Minibinder design against a Pantoea DUF2732 protein

The target was a DUF2732 domain-containing protein from Pantoea. Its site was a mostly helical surface of alanines and larger nonpolar residues, interspersed with arginines.

Target sequence: MKYPNPHADNDALNVLLTAARCDERRGRAQAVADRLAAMATHIGRQGLSGVEAAELLRYEAQRYRDESQELR

Starting minibinder, 89 residues: SKERREFEALLRQARADGNEGVAEAFTELFNTIMRELLPGLPPPGELTPAERRLVEEISAQIQKPIIVILKILIRINRKAQAAAQGLPQ

Co-folded model of the target and the binder:
């Protein structure tokens, strides 16, 4: 005979919370990937030098860190 | 994954071209982004299969646009090197 297991209900909730956390991480990753893709297009269209591209990359990385700090 | 192999190959190509600083900057950029996207995960050797799959998925997602940027920069640097040597482009 199988009884309801309160521990199993907590496990199911933990699975759902873990899946939600993973989905949030994927969403943030997609946003970063989109910004990097836009940056690639910008570099190609503007003909930036390697030095200019490195400057742009550092600026964009800092902007991402600032935005991540505000998301919690 | 194919993205990881291609990224690593492009980094080797940049180093072979004499652009070690570019290779180091992009390695650091990728690692920085991954650290910011995946806080709270255990070290790579301690990941569950599901966590490992997530890390691999996200890594590929980030590497795709980085690969495009690297290809552009490698082309730009080769063109500049050829111009400095008087070769047509």
């Amino acid at each position: 005979m199988k009884y309801p297991n309160p521990h199993a209900d907590n496990d199911a909730l933990n699975v759902l919370l873990t899946a939600a956390r993973c989905d949030e991480r994927r969403g943030r990753a997609q946003a970063v990937a989109d910004r990097l893709a836009a940056m690639a297009t910008h570099i190609g269209r503007q003909g930036l030098s390697g030095v200019e591209a490195a400057e742009l990359l550092r600026y964009e990385a800092q902007r991402y860190r600032d935005e991540s700090q505000e998301l919690r | 994954s194919k993205e990881r192999r291609e990224f690593e190959a492009l980094l080797r190509q940049a180093r072979a071209d004499g652009n070690e600083g570019v290779a180091e900057a992009f390695t650091e950029l990728f690692n920085t982004i991954m650290r910011e996207l995946l806080p709270g995960l255990p070290p790579p050797g301690e990941l569950t299969p599901a966590e490992r799959r997530l890390v691999e998925e996200i890594s590929a997602q980030i590497q795709k646009p980085i690969i495009v940027i690297l290809k552009i920069l490698i082309r730009i640097n080769r063109k500049a090197q050829a111009a400095a040597q008087g070769l047509p482009q």

The binder's second helix lay against target residues including V32, L36, L57 and R65. The following loop reached target R25, and the third helix ran along the target from C22 to A40, also touching A53. All structures and binding outcomes here were computed, and none was measured.

Trial 1. The I69W variant was predicted to bind worse than the starting design. In the binder's third helix, I69 had rested on target A40, whereas the tryptophan variant could not be placed reliably. The large ring may not have fitted, though no dependable structure confirmed this.

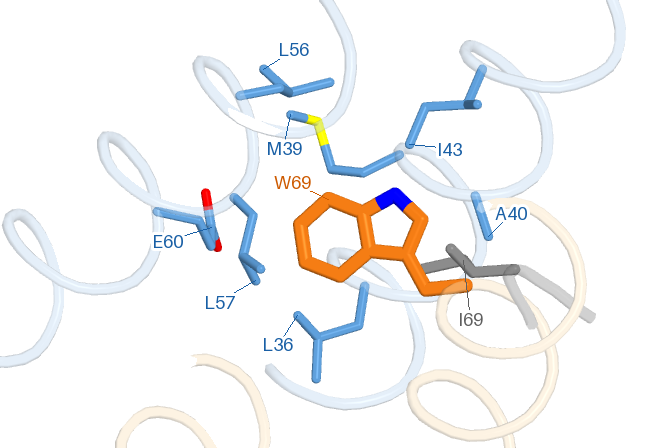
The I69W swap with target A40, I43 and L57, showing the old side chain in gray, the new one in orange and target residues in blue. The close-ups each come from a single predicted structure, whose polar contacts are dashed; the text counts only contacts that most of the models share.

Trial 2. Compared with the starting design, L41E ranked about equally for predicted binding. The binder's loop leucine had leaned on target R25. Glutamate found no stable partner, and the backbone hydrogen bond from binder P39 to R25 disappeared, at no evident cost.

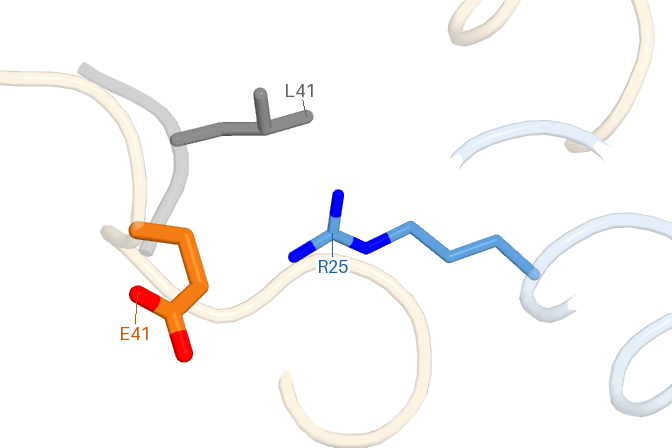
The L41E swap beside target R25, with the old binder laid onto the new pose.

Trial 3. With L73I in the binder, modelled binding stayed about level. Both side chains touched target A53 from the third helix, suggesting that either nonpolar shape suited this spot.

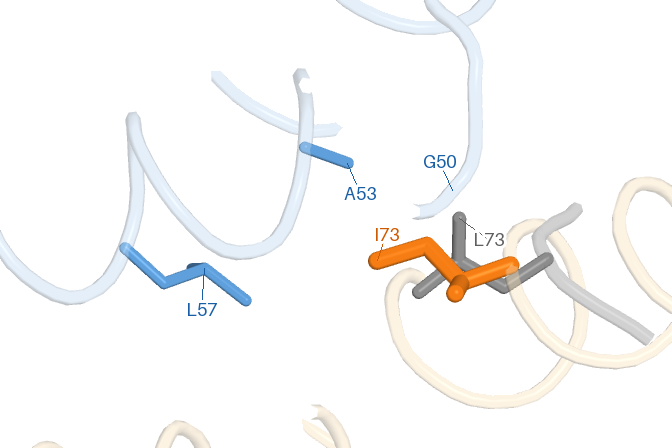
The L73I swap with target G50, A53 and L57.

Trial 4. In the presence of I72E, predicted binding appeared unaffected. This third-helix isoleucine had only grazed target A40 and I43, and glutamate made no lasting contact. The position was probably peripheral enough to accept a charge. The starting design remained the best so far.

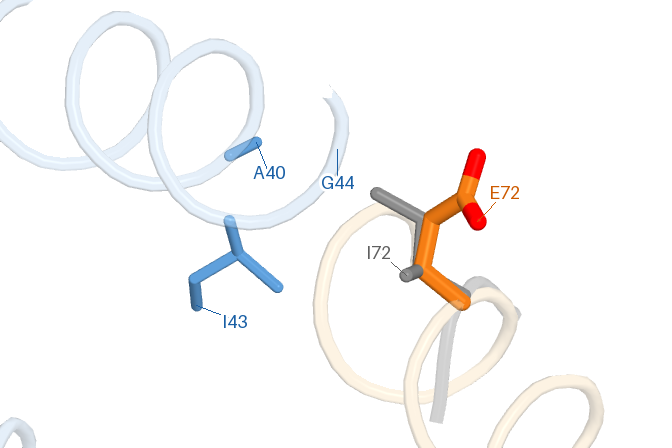
The I72E swap with target A40, I43 and G44.

Trial 5. The P39R swap enhanced predicted affinity and was carried forward. Arginine kept the loop's backbone hydrogen bond to target R25 and also lay against target R72, despite their like charges. Binder L37 gained its own backbone hydrogen bond to R25, while binder I62 lost contact with target A33. Removing the rigid proline may have let the backbone settle more favorably around R25.

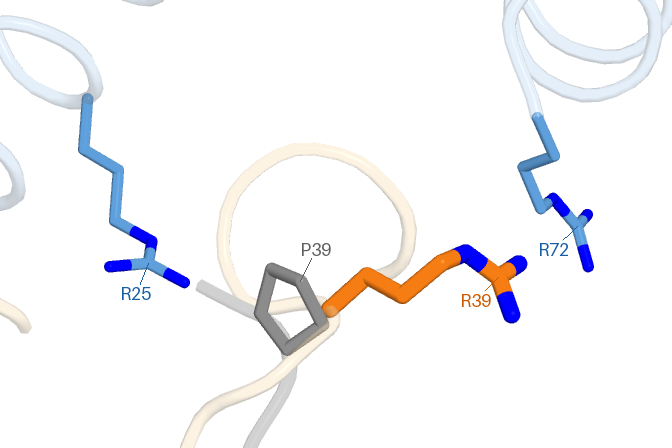
The P39R swap with target R25 and R72.

Trial 6. Introducing L54Q left computed binding close to that of the P39R design. In the third helix, leucine had touched target C22 and R26. Glutamine lost R26 but stayed against C22 and hydrogen-bonded to its backbone, possibly an even trade of packing for a polar bond.

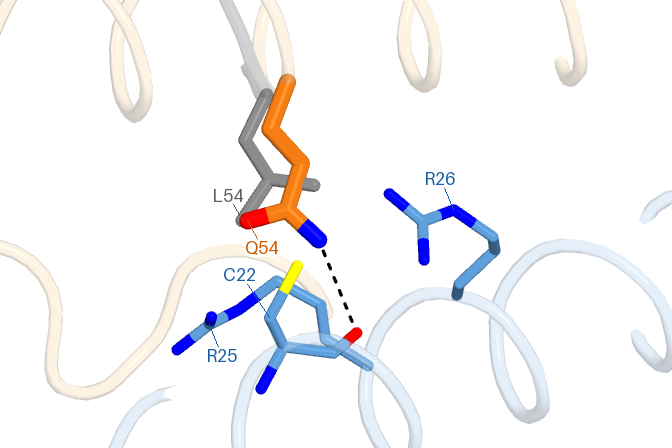
The L54Q swap with target C22, R25 and R26.

Trial 7. The T32E variant was expected to bind about as well as the best design so far. The second-helix threonine had touched target A61 and R65 and hydrogen-bonded to the latter. Glutamate kept only the packing against R65, forming no salt bridge. Binder E36 also left target Y64, and binder R39 left target R72, hinting that the arginine pairing was not essential to the benefit of P39R.

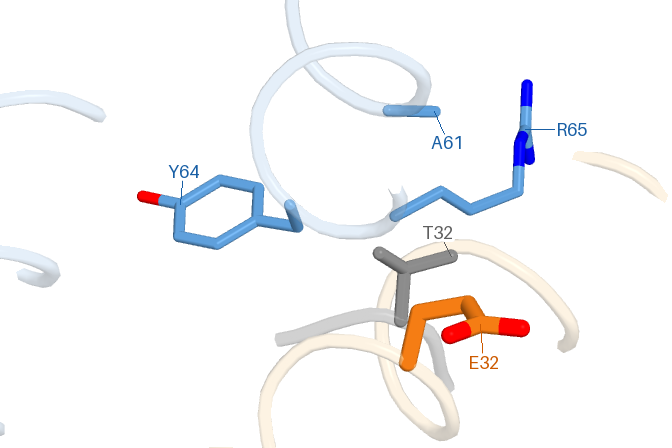
The T32E swap with target A61, Y64 and R65.

Trial 8. Set against the best design so far, E57D ranked about the same for predicted binding. Both acids formed a salt bridge from the third helix to target R26, so the shorter side chain apparently had enough reach.

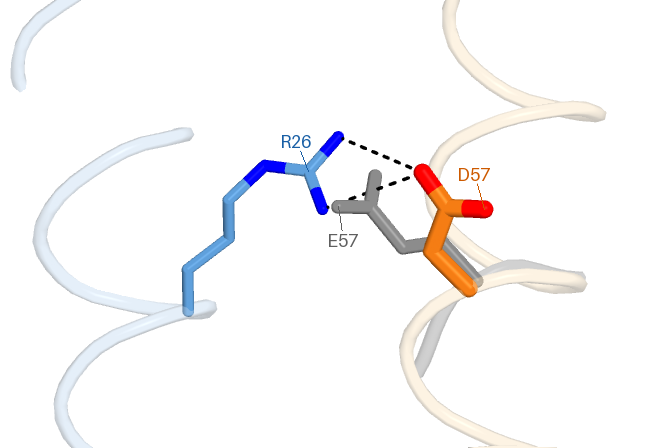
The E57D swap with target R26.

Trial 9. When L41E was made again, now alongside P39R, modelled binding went down. Glutamate preserved leucine's packing against target R25 and added a salt bridge to it. Binder E36 gained a backbone hydrogen bond to target R28, while binder I69 lost target M39. These contacts did not clearly explain the decline, but in neither background did an acid near R25 help.

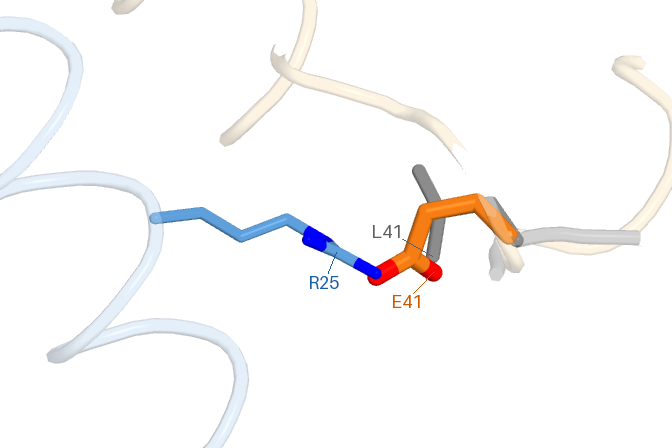
The L41E swap with target R25.

Trial 10. With F26A present, predicted binding appeared greatly enhanced, and the swap joined P39R in the best design so far. The second-helix phenylalanine had pressed on target L57, which alanine only brushed. Binder I69 now reached target I43 and L57, and binder L29 reached target E60, although binder I62 lost target V32. The bulky ring had plausibly kept nearby side chains from seating against the target.

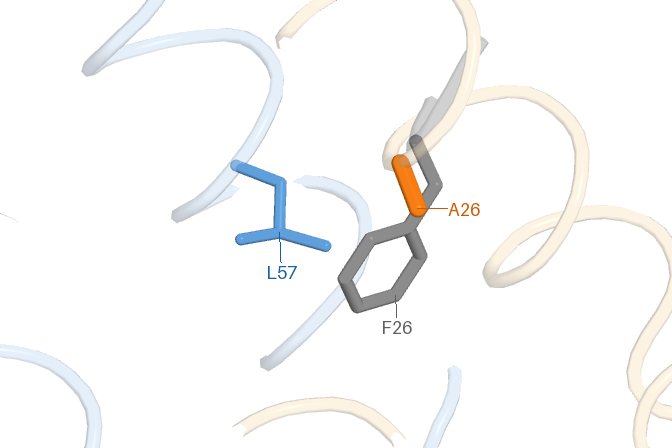
The F26A swap with target L57.

Trial 11. The Q61T swap was roughly neutral for predicted affinity. Threonine retained the third-helix contact with target A29 but lost glutamine's hydrogen bond to target Q30. Elsewhere, target R58 gained salt bridges with binder E24 and E28 and contact with binder A25, while binder I33 lost target L36. The Q30 bond was either dispensable or offset by the gains, it seemed.

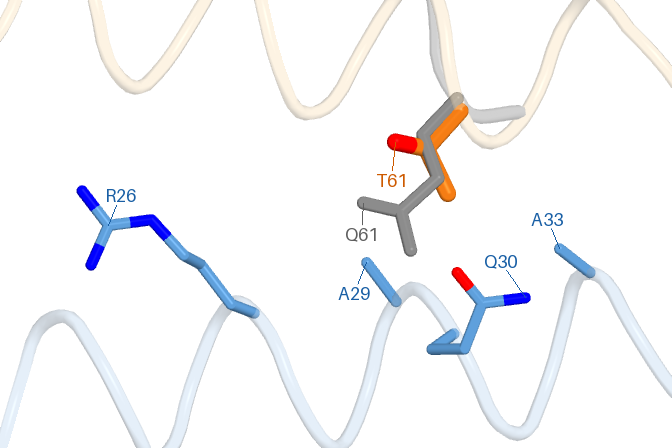
The Q61T swap with target A29, Q30 and A33.

Trial 12. Introducing R35A left expected binding essentially intact. The second-helix arginine had sat near the similarly charged target R65, whereas alanine had no consistent partner. The contacts of binder E24, A25 and E28 with target R58 appeared again. Any repulsion from R65 was probably minor.

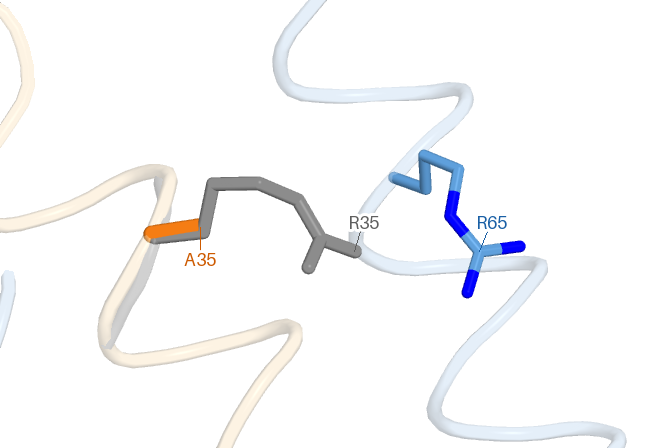
The R35A swap with target R65.

Trial 13. The L29K variant was predicted to bind far worse. In the second helix, leucine had nestled against target L57, E60 and A61. Lysine kept these, touched target L36 and hydrogen-bonded to the E60 backbone. Binder I62 regained target V32, but binder I33, I69 and I76 lost target Y64, I43 and G47, respectively. Burying a charge in largely nonpolar surroundings likely cost more than the new bond repaid.

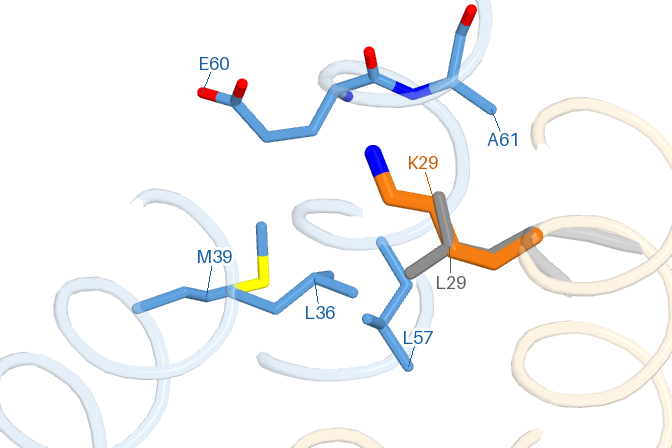
The L29K swap with target L36, L57, E60 and A61.

Trial 14. Compared with the best design so far, I58Y ranked about equally for computed binding. Tyrosine kept isoleucine's third-helix contacts with target R25 and A29 and added R26. However, binder L54 lost target C22 and R26, and binder E57 lost its salt bridge to R26. The ring seemed to replace its neighbors' contributions without adding to them.

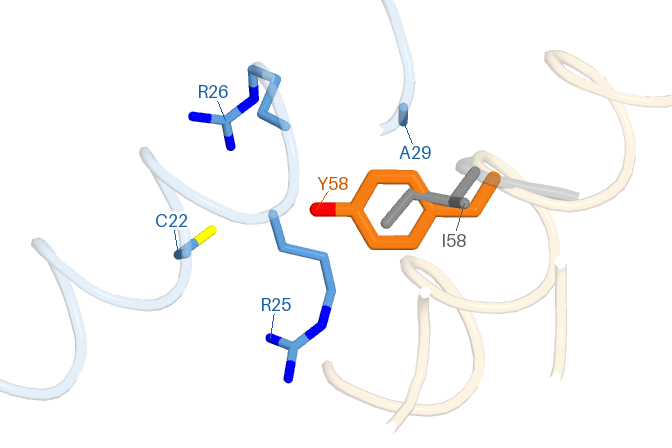
The I58Y swap with target C22, R25, R26 and A29.

Trial 15. When T32N was made, predicted binding fell. Asparagine hydrogen-bonded to the backbone of target A61 but gave up threonine's packing there and all contact with target R65. Contacts shifted elsewhere in both directions, with binder V22, A25 and I69 losing target G50, A54 and I43, respectively. Since the tolerated glutamate had still touched R65, packing on that arginine may have mattered more than hydrogen-bonding to it.

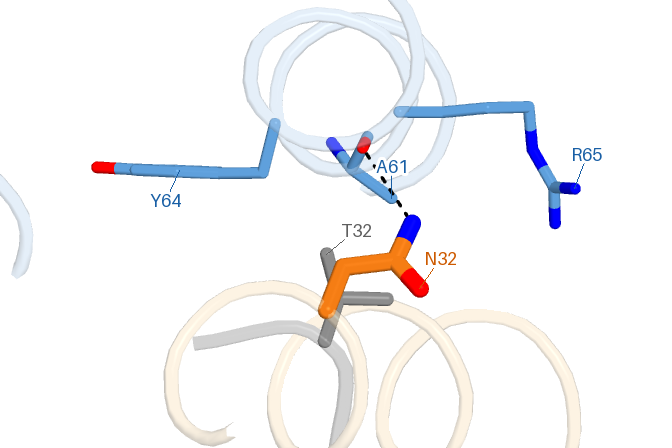
The T32N swap with target A61, Y64 and R65.

Trial 16. In the presence of L37F, modelled binding appeared diminished. At the end of the second helix, leucine had touched target R28, A29 and Y64 and made a backbone hydrogen bond to target R25. Phenylalanine kept R28 and A29 and reached target V32, but lost Y64 and the hydrogen bond. Accommodating the ring may have pulled the backbone away from R25.

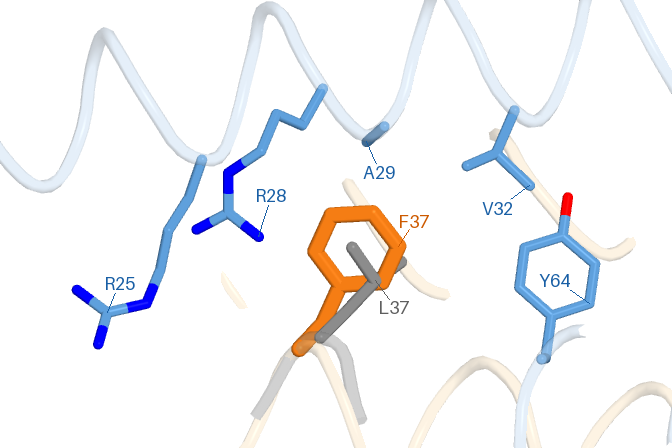
The L37F swap with target R25, R28, A29, V32 and Y64.

The best design overall carried only P39R and F26A, and ranked far above the start for predicted binding, with a confidently modelled interface.

Final sequence: SKERREFEALLRQARADGNEGVAEAATELFNTIMRELLRGLPPPGELTPAERRLVEEISAQIQKPIIVILKILIRINRKAQAAAQGLPQ

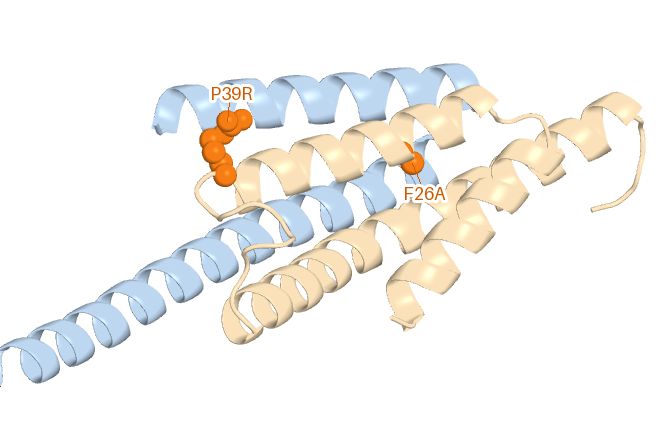
The final complex, with the target in pale blue, the binder in pale orange and the changed side chains, A26 and R39, as orange spheres.

The predictions favored a nonpolar core of moderately sized side chains: binder L29 on target L57 and A61, binder L37 on target A29 and Y64, and binder I69 among target M39, A40, I43 and L57. A small residue at binder position 26 appeared to let that core close. Around it, they favored arginine over proline at binder position 39, backbone hydrogen bonds to target R25, and a side chain at binder position 32 that stayed against target R65.

Binder positions 35, 54, 57, 58, 61, 72 and 73 each tolerated the swap tried, without benefit. The predictions argued against large rings at binder positions 26, 37 and 69, lysine at 29, asparagine at 32 and, once R39 was present, glutamate at 41. An added salt bridge or hydrogen bond was no guarantee of better predicted binding, particularly when packing was lost elsewhere.